The target is a DUF4254 domain-containing protein from Nocardia.

Target sequence: MRVTLPSRDRLLEACTGSTPITHPVLRAARDLAHLHRQRREATTEIHEIDCARADLIHTIDCWVAANMPQPFGAAYMNSESVGMIIDRIAQYCIEAHTTLTESTTEPDRHFLWQRLAELTLAYTDLAIELTAGLRKLPSCTYRHPTTSGRAP

Starting binder: EDEDEDEDEGGYSARQRKILKKAARKVGIDPNMSASELLKALIEYLKEHPDSPEGVFYVMVYLIDAIAEAAN

Modelled complex:
């Protein structure tokens, strides 16, 4: 009956493209994964890719603002939005996929998988706190800081 | 990946093993293997079929859960 944030497993499934997707957050996560795949190979379109990522992050954050309980006044402000966290999960999913399918072995392969595991746990904890009204998020605004990372 | 064929309970819950067996059936691998053998076979399959979403998802879920169990 009530719409909820997707589970960690559903996010990972969306980022790998292995299931039909109807949930707006999951569709945005899948599209973020596609953009991260494109970004890995891009040489000239990075700004446009990052702008598209910012739009998807904003879409997620607007959904969260509309569908999660309003936080109590004593709730602590989280430094990152749900959309920012899902964007990083999508990024690490694409990079982790690369370590499985390419013959090149990197010394940081275990570190990458460890970071992905930690991030999905952090997402799960945040979703619980948001559902309980115990965490505030940055405002849902279109102003996106990707311009600070914009380099040719 | 020979370090992970130790069955040990660290990353191979019954649910995780079911996930690997489902992946194996979908890609045509014998599902009646240990979890570490299934993982090796799935990784070899992915080298030949790098865009298989089922194989990637199940391997990711397995590896993430194994790392989370080790951290616990």
């Amino acid at each position: 009956m009530r719409v909820t944030l997707p589970s960690r497993d559903r996010l990972l499934e969306a980022c790998t493209g292995s299931t039909p997707i109807t949930h707006p957050v999951l569709r945005a996560a899948r599209d973020l994964a596609h953009l991260h795949r494109q970004r890995r190979e891009a040489t000239t379109e990075i700004h446009e890719i990052d702008c598209a990522r910012a739009d998807l992050i904003h879409t997620i954050d607007c959904w969260v603002a509309a569908n999660m309980p309003q936080p109590f006044g004593a709730a602590y402000m989280n430094s990152e939005s749900v959309g920012m966290i899902i964007d990083r999960i999508a990024q690490y999913c694409i990079e982790a996929h690369t370590t499985l399918t390419e013959s090149t072995t990197e010394p940081d392969r275990h570190f990458l998988w460890q970071r992905l595991a930690e991030l999905t746990l952090a997402y799960t904890d945040l979703a619980i706190e948001l559902t309980a009204g115990l965490r505030k998020l940055p405002s849902c605004t279109y102003r996106h800081p990707t311009t600070s990372g914009r380099a040719p | 990946e020979d370090e992970d064929e130790d069955e040990d309970e660290g990353g191979y819950s019954a649910r995780q093993r079911k996930i690997l067996k489902k992946a194996a059936r979908k890609v045509g691998i014998d599902p009646n293997m240990s979890a570490s053998e299934l993982l090796k076979a799935l990784i070899e399959y992915l080298k030949e079929h790098p865009d298989s979403p089922e194989g990637v998802f199940y391997v990711m879920v397995y590896l993430i859960d194994a790392i989370a169990e080790a951290a616990n």

All structures and binding effects described here are computed, not measured.

## Variant 1

The starting binder has no reliably modelled position on the target. What happens with leucine in place of its Pro53 and lysine in place of Phe57, both in helix 3?

The pair is predicted to be harmless but no help. The placement remains uncertain, and the starting design stays.

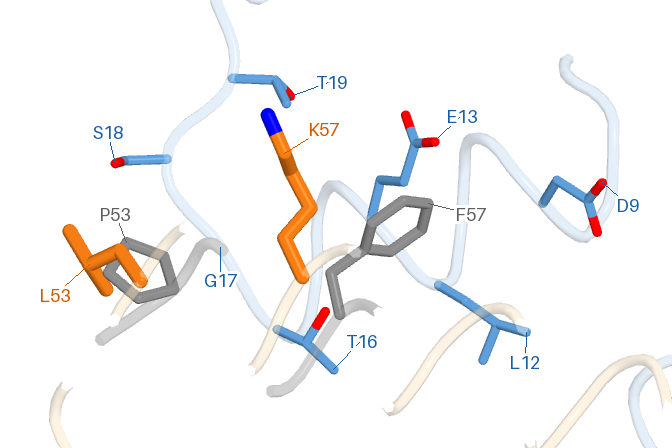
Lys57 and Leu53 near target Asp9, Leu12 and Glu13, with old side chains gray, new ones orange and target residues blue. The close-ups each come from a single predicted structure, whose polar contacts are dashed; the description keeps to bonds found in a majority of the models.

## Variant 2

How does the binder fare with leucine in place of loop residue Pro50, tyrosine in place of Phe57 and phenylalanine in place of Leu63?

It ranks worse. With neither design reliably placed, contacts cannot explain why.

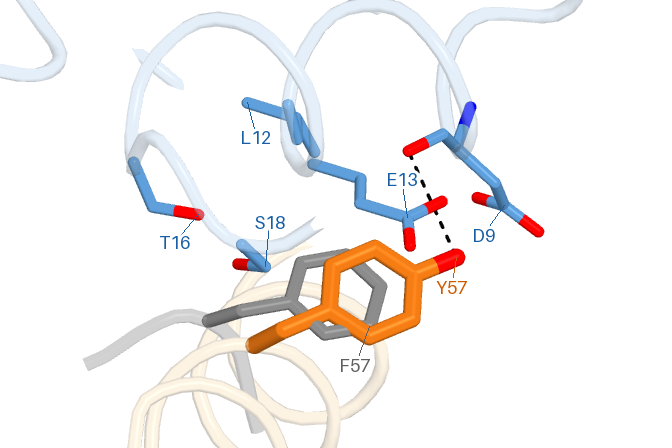
Tyrosine in place of Phe57, near target Leu12 and Glu13.

## Variant 3

What about valine in place of Asp6, leucine in place of Pro50, lysine in place of Val61 and isoleucine in place of Leu63?

The modelled interface improves greatly, making this the best design so far. The binder now settles on the target's helices: Leu50 meets target Leu100, Lys61 target Asp9, and Ile63 target Trp113, while Val6 finds no lasting partner. Hydrophobic burial and a positive charge beside an acid plausibly help, but no single mutation can be credited.

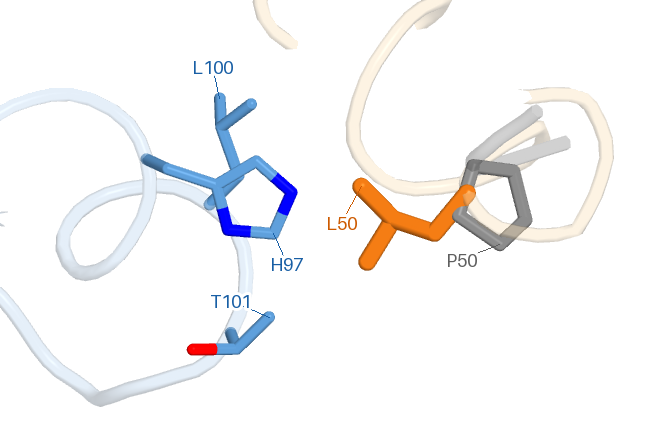
Leucine in place of Pro50 near target His97, Leu100 and Thr101, with the old binder superposed on the new pose.

## Variant 4

In helix 3, Val56 grazes target His97, Phe57 lies against target Asp9, Leu12 and Glu13, and Ala70 has no regular partner. What follows from glycine in place of Val56, isoleucine in place of Phe57 and proline in place of Ala70?

The variant falls far behind in the prediction and loses its defined placement. Glycine and proline both tend to destabilize helices, a likely cause.

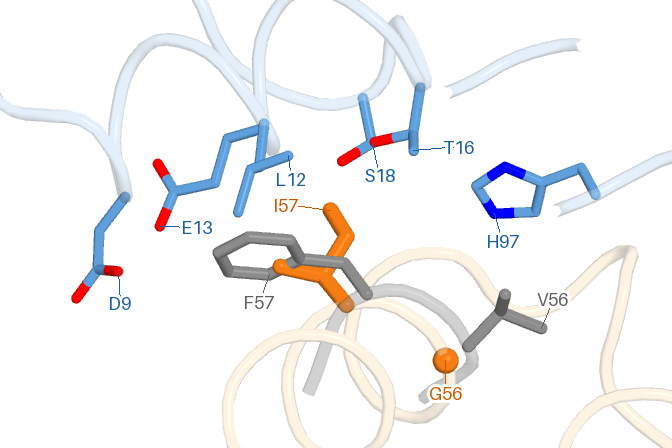
Ile57 and Gly56 near target Leu12, Glu13 and His97.

## Variant 5

Phe57 still covers target Asp9, Leu12 and Glu13. What does asparagine in place of Phe57 do alone?

It ranks about level and is not kept. Asn57 touches only target Glu13, but binder Lys61 gains a salt bridge to that residue, and binder Asp65 no longer crowds target Asp9. Better electrostatics may offset the lost packing.

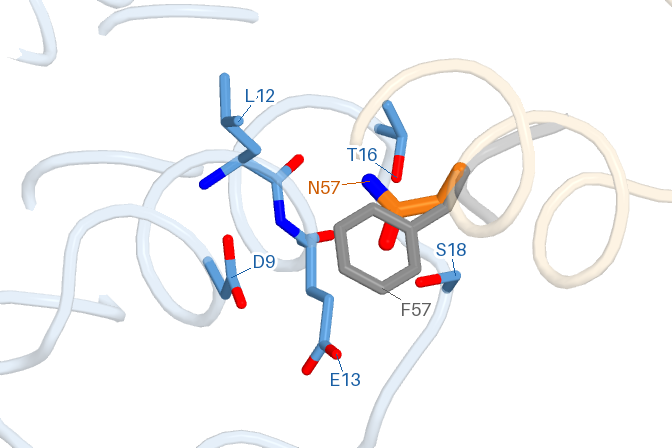
Asparagine in place of Phe57, near target Asp9, Leu12 and Glu13.

## Variant 6

Ile43, in helix 2, contacts target Leu100, Arg109 and Trp113. Asp65 pairs with target Arg8 but sits near the like-charged Asp9, and Glu54 is unengaged. What comes of valine in place of Ile43, aspartate in place of Glu54 and serine in place of Asp65?

Binding is predicted to be weaker. Val43 reaches only target Arg109, and the Arg8 salt bridge disappears. These losses seem to outweigh new hydrogen bonds from Asp54 to target Ser18 and from Ser65 to target Asp9.

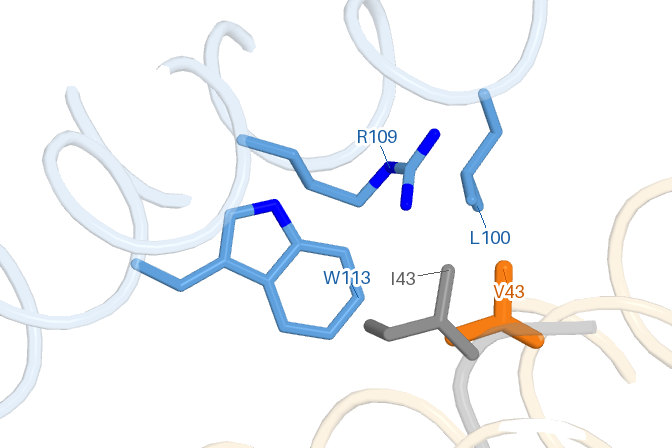
Valine in place of Ile43, near target Leu100, Arg109 and Trp113.

## Variant 7

Ile64, in helix 3, nestles among target Leu12, Trp113, Leu116 and Ala117, while Gly10 makes no lasting contact. How do aspartate in place of Gly10 and leucine in place of Ile64 compare?

They come out ahead in the prediction and are carried forward. Leu64 has the same partners, Asp10 has none, and binder Asp65 is no longer close to target Asp9. Leucine may fit this hydrophobic patch or its own helix better, though the contacts reveal little.

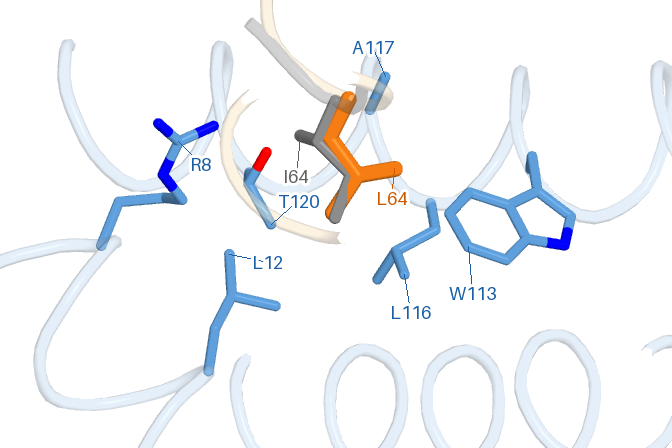
Leucine in place of Ile64, near target Leu12, Trp113, Leu116 and Ala117.

## Variant 8

Leu46 touches target Leu100 and Trp113, Leu50 also touches Leu100, and Phe57 and Leu64 flank target Leu12. What results from methionine in place of Leu46, tyrosine in place of Leu50, leucine in place of Phe57 and phenylalanine in place of Leu64?

The modelled interface deteriorates sharply, leaving no dependable placement. The new rings may be too bulky, but any of these mutations could be responsible.

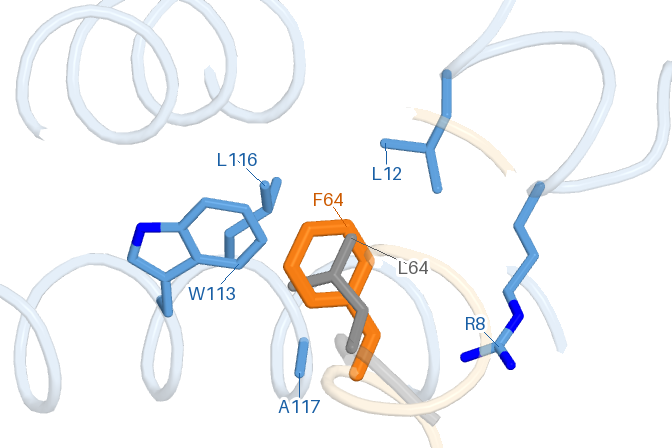
Phenylalanine in place of Leu64, near target Leu12, Trp113 and Leu116.

## Variant 9

Ile67, in helix 3, rests on target Trp113, Gln114 and Ala117, whereas Ala14, in helix 1, has no steady partner. What is the effect of glycine in place of Ala14 and leucine in place of Ile67?

The pair is predicted to be helpful and is kept. Gly14 remains unengaged. Leu67 gives up target Ala117, retains Trp113 and Gln114, and adds a backbone hydrogen bond with Gln114, perhaps because the helix seats better.

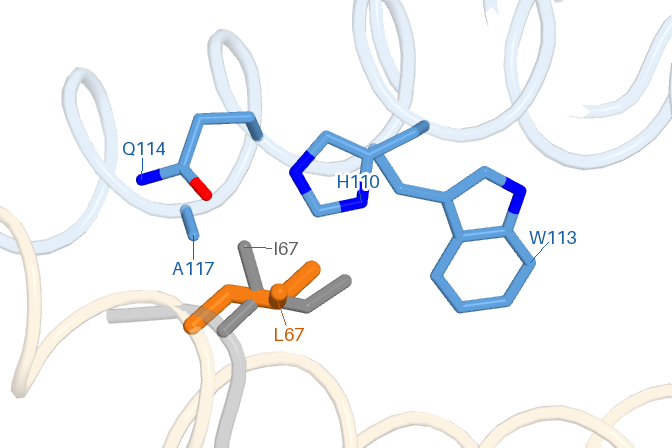
Leucine in place of Ile67, near target Trp113, Gln114 and Ala117.

## Variant 10

Lys40 forms a salt bridge with target Glu106, Phe57 covers target Asp9, Leu12 and Glu13, and Ala71 touches target Glu118. What happens with arginine in place of Lys40, aspartate in place of Phe57 and lysine in place of Ala71?

The prediction hardly moves, so none is kept. Arg40 preserves the bridge, and Lys71 loses contact. Asp57 hydrogen-bonds to target Thr16 and Ser18 but lies near negative Glu13. Binder Lys61 gains a bridge to Glu13, while Leu64 leaves target Trp113. Gains and losses probably cancel.

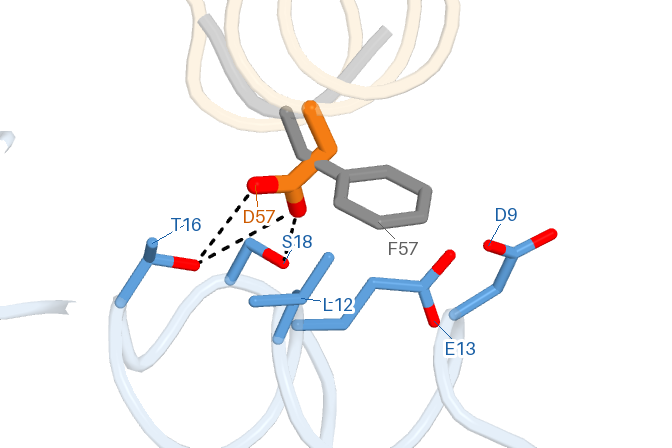
Aspartate in place of Phe57, near target Glu13, Thr16 and Ser18.

## Variant 11

Ile43 lies against target Leu100, Arg109 and Trp113, and Ala68 just brushes target Ala117 and Leu121. How do aspartate in place of Ile43 and tyrosine in place of Ala68 fare?

The variant ranks far worse and cannot be placed reliably. A charge among hydrophobic groups is likely costly, even near an arginine, and tyrosine may lack room.

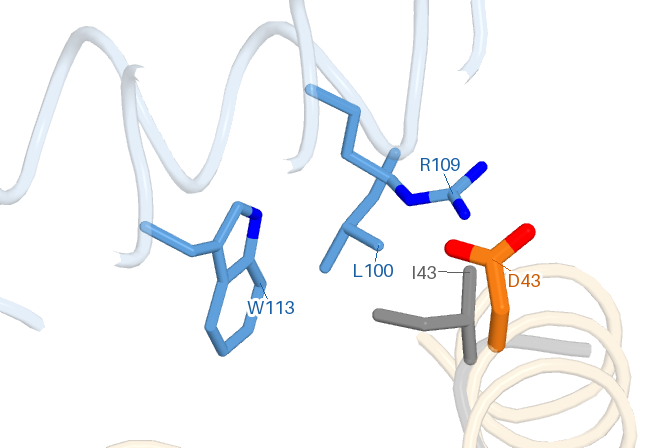
Aspartate in place of Ile43 near target Leu100, Arg109 and Trp113, with the variant superposed on the earlier design's pose.

## Variant 12

With Phe57 still against target Asp9, Leu12 and Glu13, what does threonine in place of Phe57 do alone?

This variant is predicted to bind more tightly and becomes the best design so far. Thr57 keeps target Leu12 and Glu13 and hydrogen-bonds to Thr16, while binder Lys47 is no longer near target Arg109. Threonine's methyl and hydroxyl seem to suit this mixed surface, since asparagine and aspartate both lost Leu12.

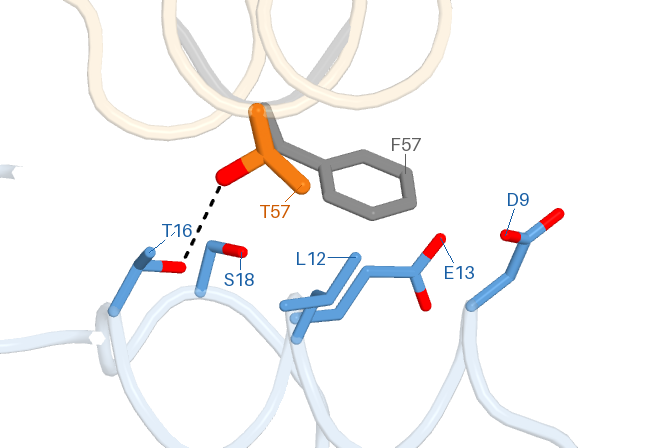
Threonine in place of Phe57, near target Leu12, Glu13 and Thr16.

## Variant 13

Lys61 now touches target Asp9 and forms a salt bridge with Glu13, while Arg17 has no lasting partner. What about tyrosine in place of Arg17 and histidine in place of Lys61?

The mutations are predicted to be harmful. Tyr17 is unengaged, and His61 keeps both neighbours but not the bridge, probably because histidine is mostly uncharged. Binder Ile43 also loses target Leu100, and Leu64 loses target Leu12.

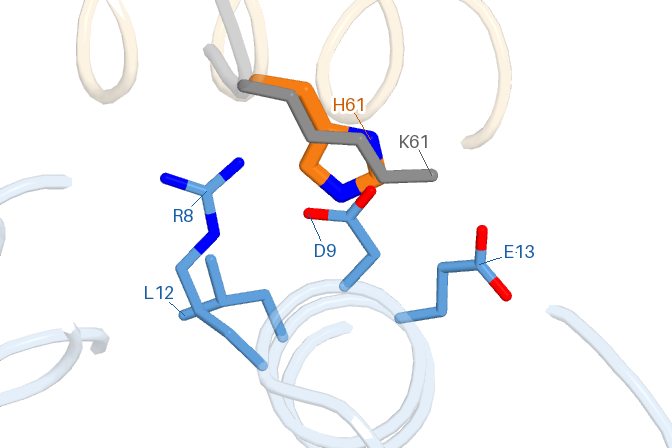
Histidine in place of Lys61, near target Asp9 and Glu13.

## Variant 14

Ile43 contacts target Leu100, Arg109 and Trp113, while loop residues Glu1 and Glu7 have no steady partners. What follows from serine in place of Glu1, isoleucine in place of Glu7 and tryptophan in place of Ile43?

The modelled interface improves, and all three are carried forward. Trp43 trades target Leu100 for His110 and keeps Arg109 and Trp113, although binder Lys47 again approaches Arg109. A broad ring should suit these flat side chains. Ser1 and Ile7 make no lasting contact, but the removal of their predecessors' charges could contribute.

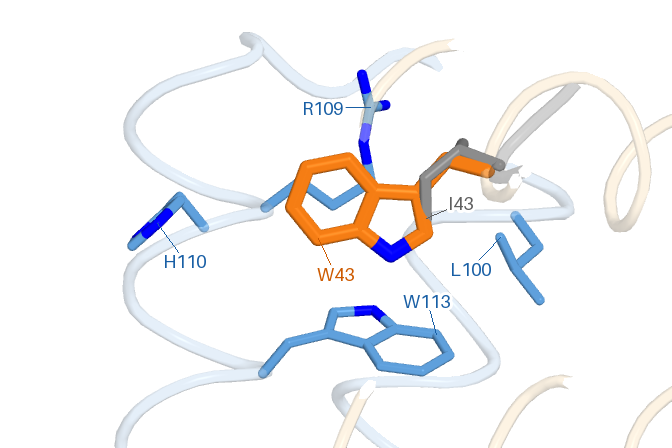
Tryptophan in place of Ile43, near target Arg109, His110 and Trp113.

## Variant 15

Trp43, Leu64 and Leu67 all touch target Trp113. What happens with isoleucine in place of each?

Predicted binding is much weaker. Ile43 swaps target His110 for Leu100, and Ile64 keeps its partners. Ile67 regains target Ala117 but loses the Gln114 hydrogen bond, and binder Tyr12 loses its bond to target His110. Hydrophobicity alone appears insufficient, so shape probably matters.

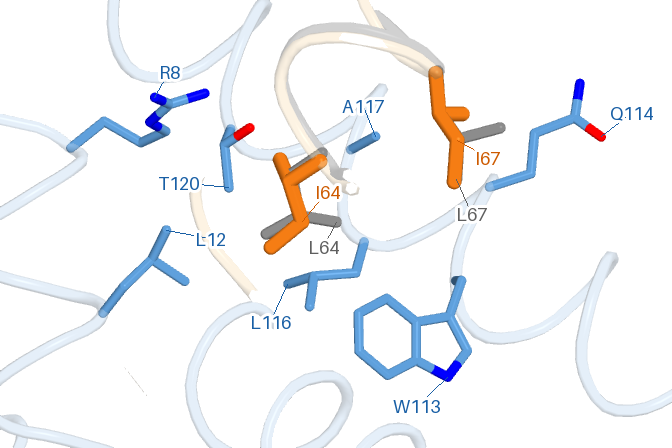
Isoleucine in place of Leu64 and Leu67, near target Leu12, Trp113 and Gln114.

## Variant 16

Trp43 touches target Arg109, His110 and Trp113, and Leu67 target Trp113 and Gln114. What if isoleucine goes in place of Trp43 and Leu67, with Leu64 retained?

This comes out behind the best design so far in the prediction, though by less than variant 15. The hydrogen bonds to target Gln114 and His110 vanish again. Since only position 64 separates the two variants, leucine appears preferable there. The effects at 43 and 67 remain entangled.

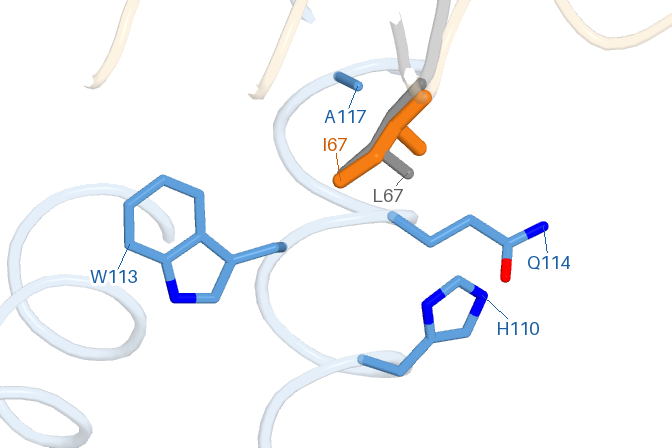
Isoleucine in place of Leu67, near target Trp113, Gln114 and Ala117.

## Variant 17

Lys61 pairs with target Glu13, Leu67 rests on target Trp113 and Gln114, and Asn72 skims target Leu121. What comes of serine in place of Lys61, tyrosine in place of Leu67 and tyrosine in place of Asn72?

The variant ranks worse. Ser61 hydrogen-bonds to target Arg8 and Asp9, Tyr67 to target His110, and Tyr72 to target Asp125 while lying against Leu121. These gains may not repay the loss of the Glu13 salt bridge and of binder Tyr12's bond to His110.

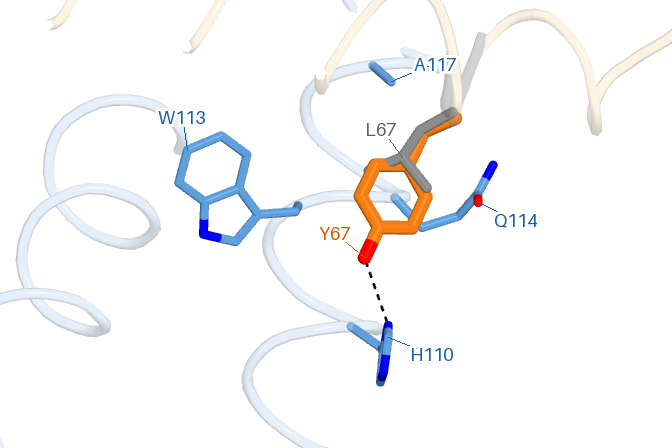
Tyrosine in place of Leu67, near target His110, Trp113 and Gln114.

## What the predictions favor

The best design overall is variant 14, which ranks far above the start and has a confidently modelled interface.

Final sequence: SDEDEVIDEDGYSGRQRKILKKAARKVGIDPNMSASELLKALWEYLKEHLDSPEGVTYVMKYILDALAEAAN

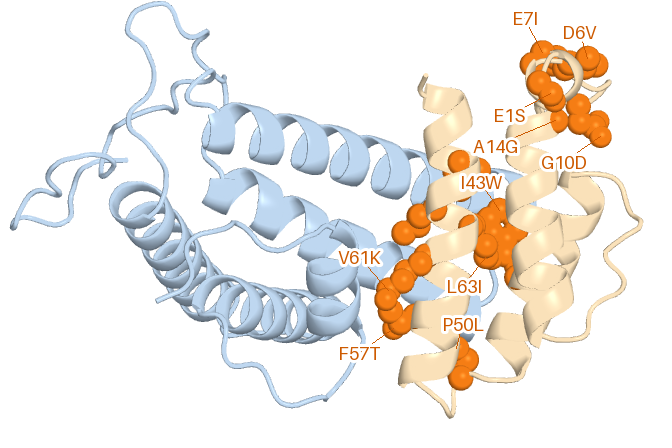
The final complex, with the target pale blue, the binder pale orange and side chains that differ from the start as orange spheres.

The predictions favor a hydrophobic cluster around target Trp113, built from binder Trp43, Leu46, Met60, Ile63, Leu64 and Leu67, with Leu46 and Leu50 covering target Leu100. Leucine is favored over isoleucine at 64 and, less certainly, at 67. A large aromatic seems to suit 43.

Around this core, they favor threonine at 57, reaching both target Leu12 and Thr16, and complementary charges: binder Lys61 with target Glu13, Asp65 with target Arg8, and Lys40 with target Glu106. Binder Tyr12 adds a hydrogen bond to target His110.

Changes to avoid, all judged from combined mutations, include a smaller or acidic residue at 43, loss of the positive charge at 61, aromatics at 50, 64 or 68, and glycine or proline within helix 3.